Scientist: A phenylalanine juts from a helix of our target, large ribosomal subunit protein uL29 from unclassified Candidatus Dependentiae, toward an antibody Fv.

The target reads: MKEKKDLKKLDAVALKQEVDSLRKELFNLRLNKITGQVKDYTQFGKLKVQIARALTFITQQEQAKSQEFENKKS

The starting Fv reads: VH: QVQLVQSGAEVKKPGSSVKVSCKASGYTFSDFFMSWVRQAPGQGLEYLGIIDPEVLAPNYNEKFKGRVTITADKSTSTAYMELSSLRSEDTAVYYCARIPIGDDGTPDNREVWGQGTMVTVSS VL: DVVMTQSPLSLPVTLGQPASISCRSSQSLLNSNGKSNLYWFQQRPGQSPRRLIYKASNRDSGVPDRFSGSGSGTDFTLKISRVEAEDVGVYYCMQMLTAQITFGQGTKLEIK

How do they meet?

Colleague: All structures and outcomes here are computed, with binding judged by a model's score rather than measured. Numbering is sequential along each chain; H: and L: mark the antibody's heavy and light chains, and target residues have no prefix. The heavy chain covers that phenylalanine, Phe27, and its helical neighbours Arg30, Leu31 and Ile34. The light chain hydrogen-bonds to the helix end and the following loop.

Scientist: What do H:Asp52Gln in CDR-H2 and L:Ser32Asp in CDR-L1 do?

Colleague: The score barely moves, so the start remains the incumbent, our running best. Glutamine replaces the salt bridge to Arg30 with a hydrogen bond, and H:Ser30 loses its bond to that arginine. L:Asp32 trades a hydrogen bond with Gln37 for packing and bonds to the Gly36 and Val38 backbone. Gains may offset losses.

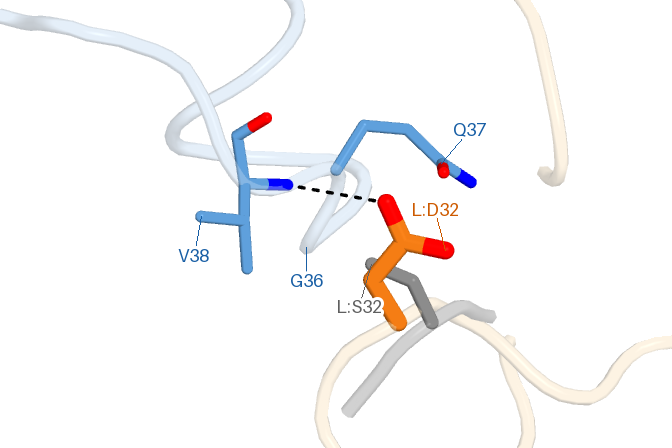
L:Ser32Asp beside Gly36, Gln37 and Val38, with the old side chain gray, the new orange and target residues blue. The close-ups each come from a single predicted structure, whose polar contacts are dashed; some don't hold up in repeat predictions, and the text doesn't count them.

Scientist: And H:Glu54Asp in CDR-H2 with L:Lys55Tyr in CDR-L2?

Colleague: That pair is predicted to destabilize the complex. In the incumbent, glutamate rests against Arg30 and pairs with Lys48, while lysine hydrogen-bonds to the Ile34 backbone. The variant has no reliable structure, so its contacts are unknown.

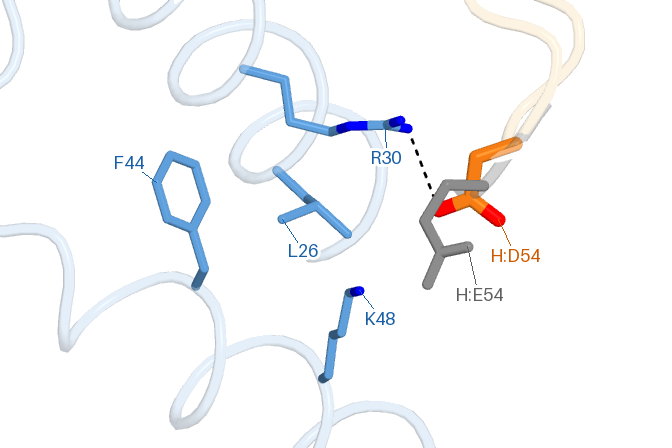
H:Glu54Asp near Arg30, Phe44 and Lys48.

Scientist: What about H:Phe33Val in CDR-H1 with L:Lys55Phe?

Colleague: It is inferior by the score. H:Phe33 lies against Phe27, Arg30, Leu31 and Ile34. The new arrangement is uncertain, but valine probably cannot span that patch, and a phenyl ring cannot replace lysine's hydrogen bond.

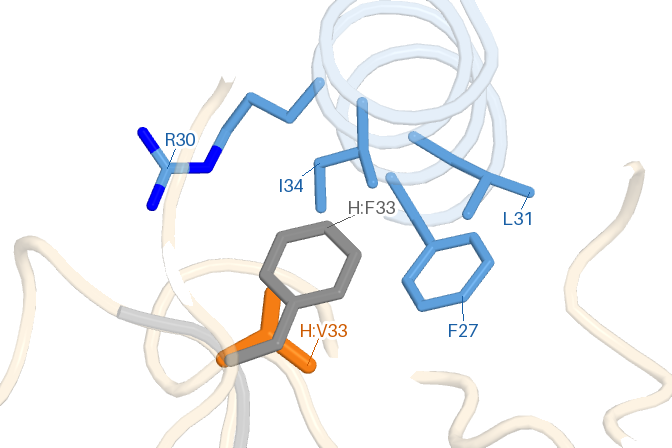
H:Phe33Val laid onto the incumbent's pose, among Phe27, Arg30, Leu31 and Ile34.

Scientist: Suppose H:Glu54Leu comes with L:Asn31Asp in CDR-L1.

Colleague: Predicted stability is about level, and the incumbent stays. Leucine gives up the Lys48 salt bridge but touches Arg30 and Phe44. L:Asp31 keeps contact with Gly36 while losing the Thr35 backbone bond, and L:Ser32 releases Gln37. Nonpolar packing may compensate.

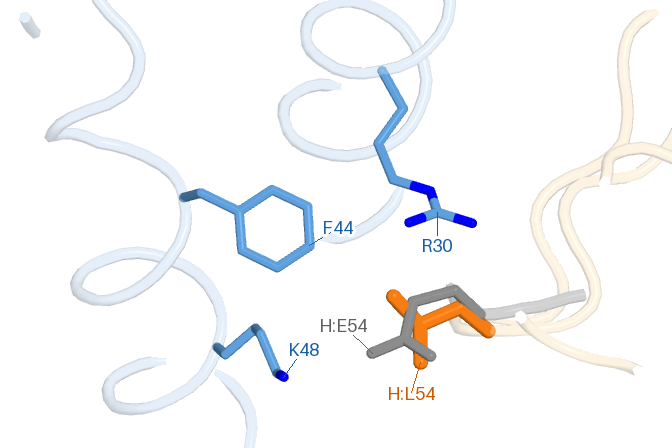
H:Glu54Leu with Arg30, Phe44 and Lys48.

Scientist: How do H:Glu54Gln and L:Lys55Val fare?

Colleague: They are expected to destabilize the complex, and the pose is unresolved. Glutamine lacks the charge to pair with Lys48, and valine's side chain cannot bond to Ile34. Since the previous round tolerates losing that salt bridge, I suspect the lysine mutation.

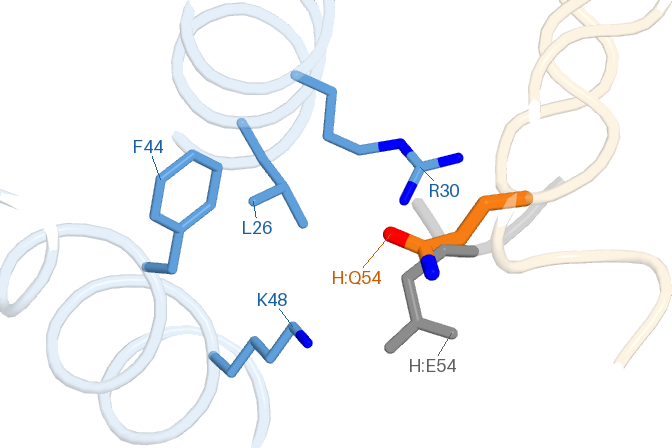
H:Glu54Gln near Leu26, Arg30 and Lys48.

Scientist: And L:Asn31Asp with L:Ser32Ile?

Colleague: Roughly a tie by the score, so neither is kept. Aspartate again loses Thr35, while L:Ile32 lies along Gln37 and Lys39 and bonds backbone to backbone with Gly36. Elsewhere, the Lys48 salt bridge and H:Val55's bond to Arg23 disappear.

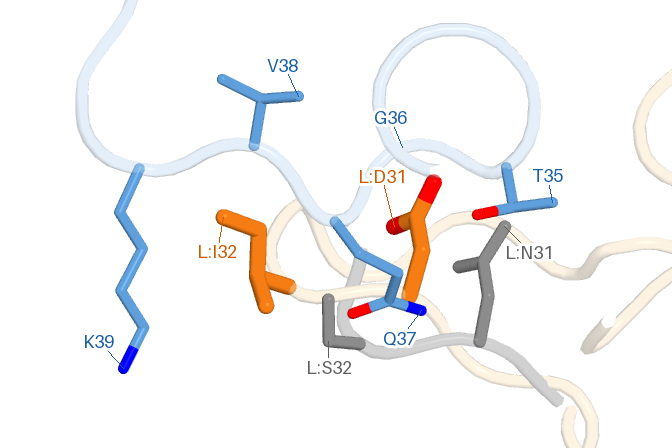
L:Ser32Ile and L:Asn31Asp along Thr35 through Lys39.

Scientist: What happens with H:Phe33Tyr and L:Ser32Arg?

Colleague: By the score, the variant is inferior. It cannot be placed reliably, but tyrosine may push a hydroxyl into the largely nonpolar patch around Phe27. Arginine, replacing serine's bond to Gln37, could also bring positive charge near Lys39.

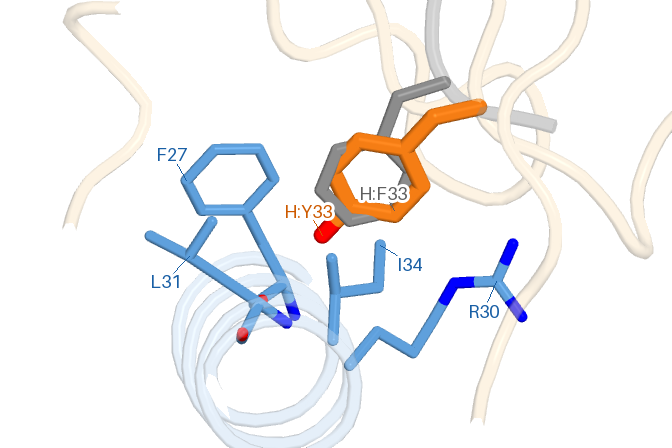
H:Phe33Tyr among Phe27, Arg30, Leu31 and Ile34.

Scientist: Take L:Asn31Asp with L:Asn37Ser, both in CDR-L1.

Colleague: The prediction is a destabilized complex. Both asparagines hydrogen-bond to the Thr35 backbone in the incumbent. No dependable pose emerges, though aspartate lacks the amide donor and serine may be too short.

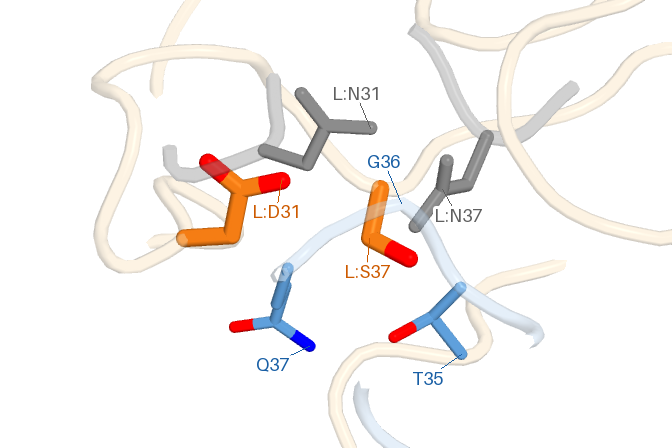
L:Asn31Asp and L:Asn37Ser beside Thr35, Gly36 and Gln37.

Scientist: And L:Asn31Asp with L:Tyr39His, in the same loop?

Colleague: This too is inferior by the score. The asparagine's Thr35 bond is again at stake, whereas the tyrosine only grazes Ile34. With the new geometry uncertain, contacts do not explain the drop.

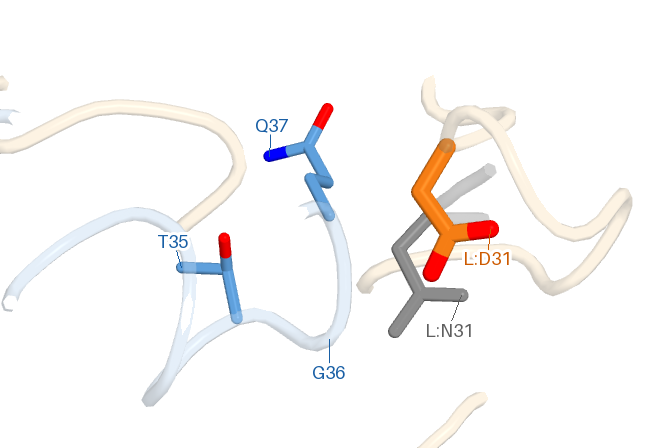
L:Asn31Asp next to Thr35, Gly36 and Gln37.

Scientist: What of H:Ile101Gln in CDR-H3 with L:Ser32His?

Colleague: Together they are predicted to stabilize the complex, making a new incumbent. Glutamine leaves isoleucine's contact with Lys33 and merely brushes Ile34. L:His32 exchanges serine's hydrogen bond for packing against Gln37 and Lys39, plus a backbone bond with Gly36. L:Asn31 also reaches Gln37, while H:Val55 loses its Arg23 bond. Fuller loop coverage may help, but neither mutation is tested alone.

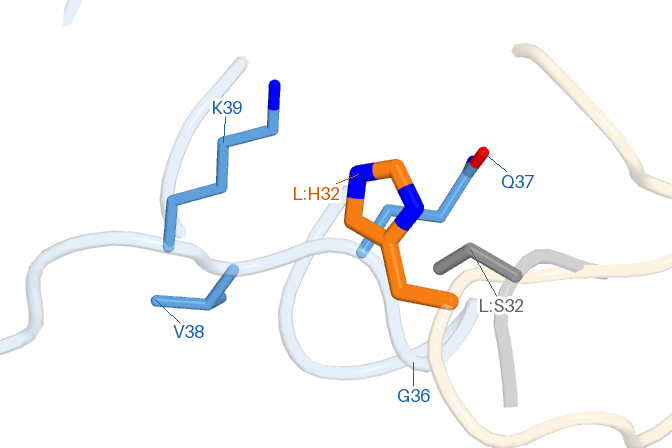
L:Ser32His alongside Gly36 through Lys39.

Scientist: From there, what do H:Gly102Ile in CDR-H3 and L:Asn31Asp give?

Colleague: A design inferior by the score. Isoleucine settles against Lys33, which glycine hardly reaches, but aspartate loses Thr35 and Gln37, keeping only Gly36. That loss may matter more now, or CDR-H3 may need glycine's flexibility.

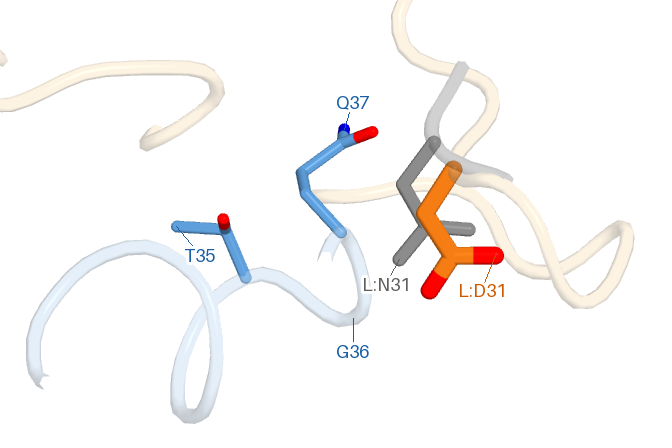
L:Asn31Asp facing Thr35, Gly36 and Gln37.

Scientist: How about H:Pro100Glu in CDR-H3 with L:Asn37Gln?

Colleague: They are predicted to destabilize the complex, with no trustworthy pose. Proline only skims Ile34 but may shape its own loop, and glutamine's extra length could misplace the amide that bonds to Thr35.

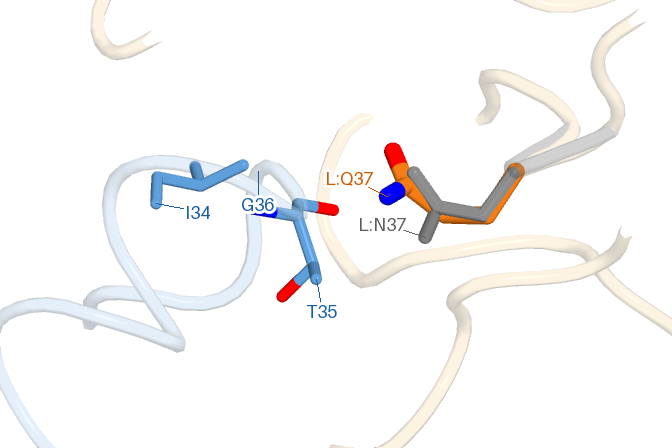
L:Asn37Gln laid onto the incumbent's pose, near Ile34, Thr35 and Gly36.

Scientist: And H:Phe33Tyr with L:His32Asn?

Colleague: That is far inferior by the score. The new contacts are unclear, but asparagine may cover less of Gln37 and Lys39 than histidine. Both rounds with H:Tyr33 lose ground, suggesting the helix face disfavors its hydroxyl.

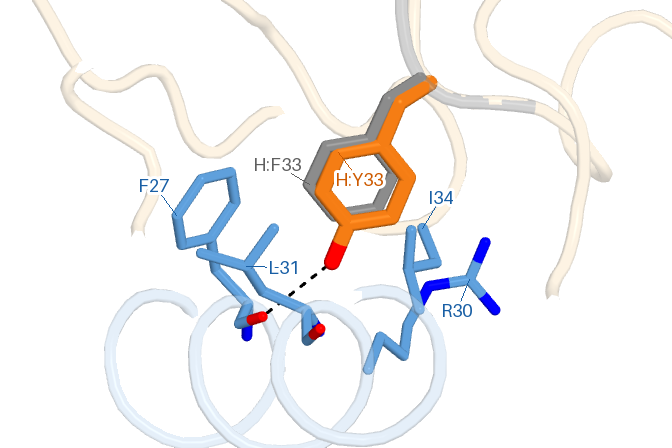
H:Phe33Tyr facing Phe27, Arg30, Leu31 and Ile34.

Scientist: What follows from H:Val55Asp in CDR-H2 and L:Ala99Leu in CDR-L3?

Colleague: They are predicted to destabilize the complex greatly. Valine nestles against Arg23, Leu26 and Phe27, while alanine scarcely meets Leu31. Without a credible pose, I can only infer a cost for burying charge or for crowding by leucine.

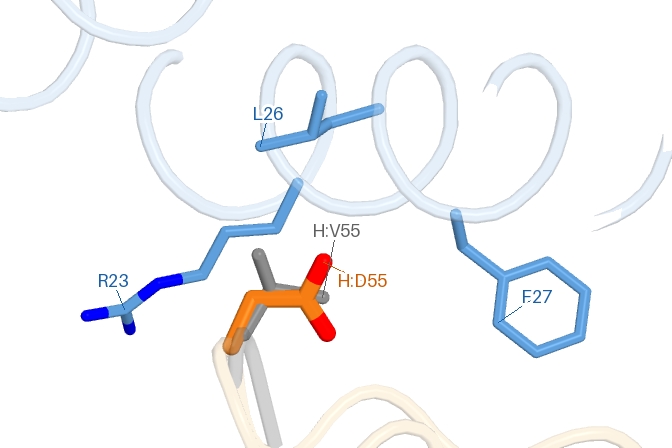
H:Val55Asp laid onto the incumbent's pose, beside Arg23, Leu26 and Phe27.

Scientist: Consider H:Asp52Ser with L:Leu97Ile in CDR-L3.

Colleague: The score rates it inferior. Aspartate touches Phe27 and forms the Arg30 salt bridge, whereas leucine is marginal to Thr35 and Gln37. The variant's placement is doubtful, but losing the charge pair seems the likelier cause.

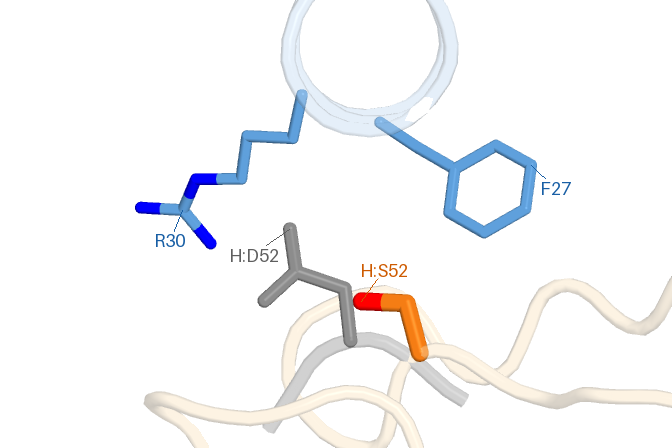
H:Asp52Ser with Phe27 and Arg30.

Scientist: And L:His32Ile with L:Met96Phe in CDR-L3?

Colleague: The pair is superior by the score, and both join the incumbent. Methionine hardly reaches Ile34 and Thr35; phenylalanine presses against both and Leu31, plausibly filling a nonpolar gap. L:Ile32 keeps the Gln37 and Lys39 packing, its backbone bond shifting from Gly36 to Gln37. L:Asn33 gains a bond to the Gly36 backbone, while L:Asn37 loses its packing against Thr35.

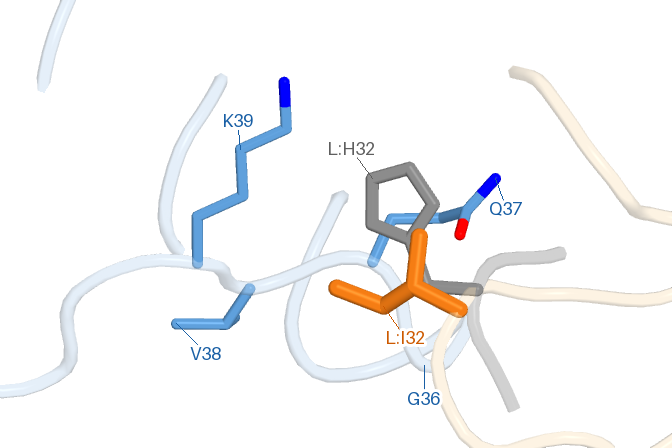
L:His32Ile beside Gly36 through Lys39.

Scientist: What do H:Glu54Leu and H:Ala57Val do in CDR-H2?

Colleague: They are predicted to stabilize the complex further, and both are kept. Leucine rests on Arg30, like the incumbent's glutamate. Valine extends alanine's Phe27 contact to Arg23 and Lys24, and L:Asn37 regains its Thr35 packing. Added nonpolar surface probably suits the ring and the hydrocarbon stems of these basic residues.

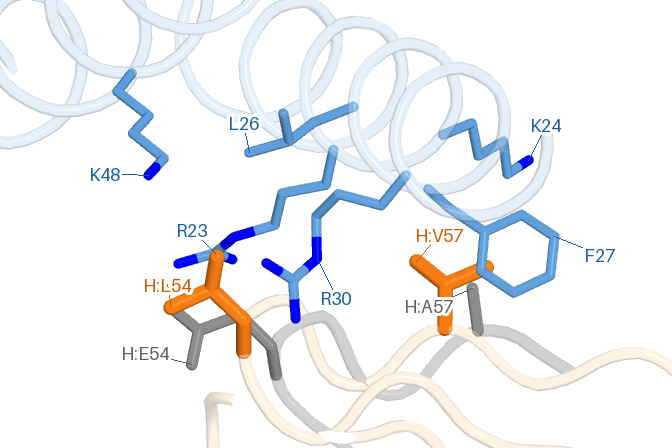
H:Ala57Val and H:Glu54Leu near Arg23, Lys24, Phe27 and Arg30.

Scientist: Which design leads overall?

Colleague: That last one, which is far superior to the start by the score and has a confidently modelled interface. It carries H:Glu54Leu, H:Ala57Val, H:Ile101Gln, L:Ser32Ile and L:Met96Phe.

Its sequence is: VH: QVQLVQSGAEVKKPGSSVKVSCKASGYTFSDFFMSWVRQAPGQGLEYLGIIDPLVLVPNYNEKFKGRVTITADKSTSTAYMELSSLRSEDTAVYYCARIPQGDDGTPDNREVWGQGTMVTVSS VL: DVVMTQSPLSLPVTLGQPASISCRSSQSLLNINGKSNLYWFQQRPGQSPRRLIYKASNRDSGVPDRFSGSGSGTDFTLKISRVEAEDVGVYYCMQFLTAQITFGQGTKLEIK

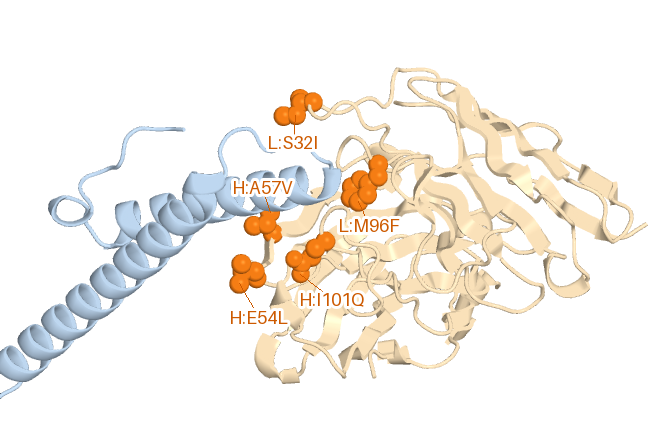
The final complex, with the target pale blue, the binder pale orange and side chains that differ from the start as orange spheres.

Scientist: So what does this target want from a binder?

Colleague: The predictions favor nonpolar cover along the helix: phenylalanine at H:33 and L:96 around Leu31 and Ile34, valine at H:55 and H:57 beside Phe27, and leucine at H:54 against Arg30. That arginine also appears to want a polar partner such as H:Asp52.

Where the helix ends, they favor hydrogen-bond donors for the backbone from Ile34 to Gly36, supplied by L:Asn31, L:Asn33, L:Asn37 and L:Lys55, with L:Ile32 lying along the loop.

They argue against shrinking or hydroxylating H:Phe33, putting aspartate at H:55 or serine at H:52, resizing L:Asn37, and swapping L:Lys55 for aromatic or nonpolar residues. Because every round pairs two mutations, each single-position preference remains an inference.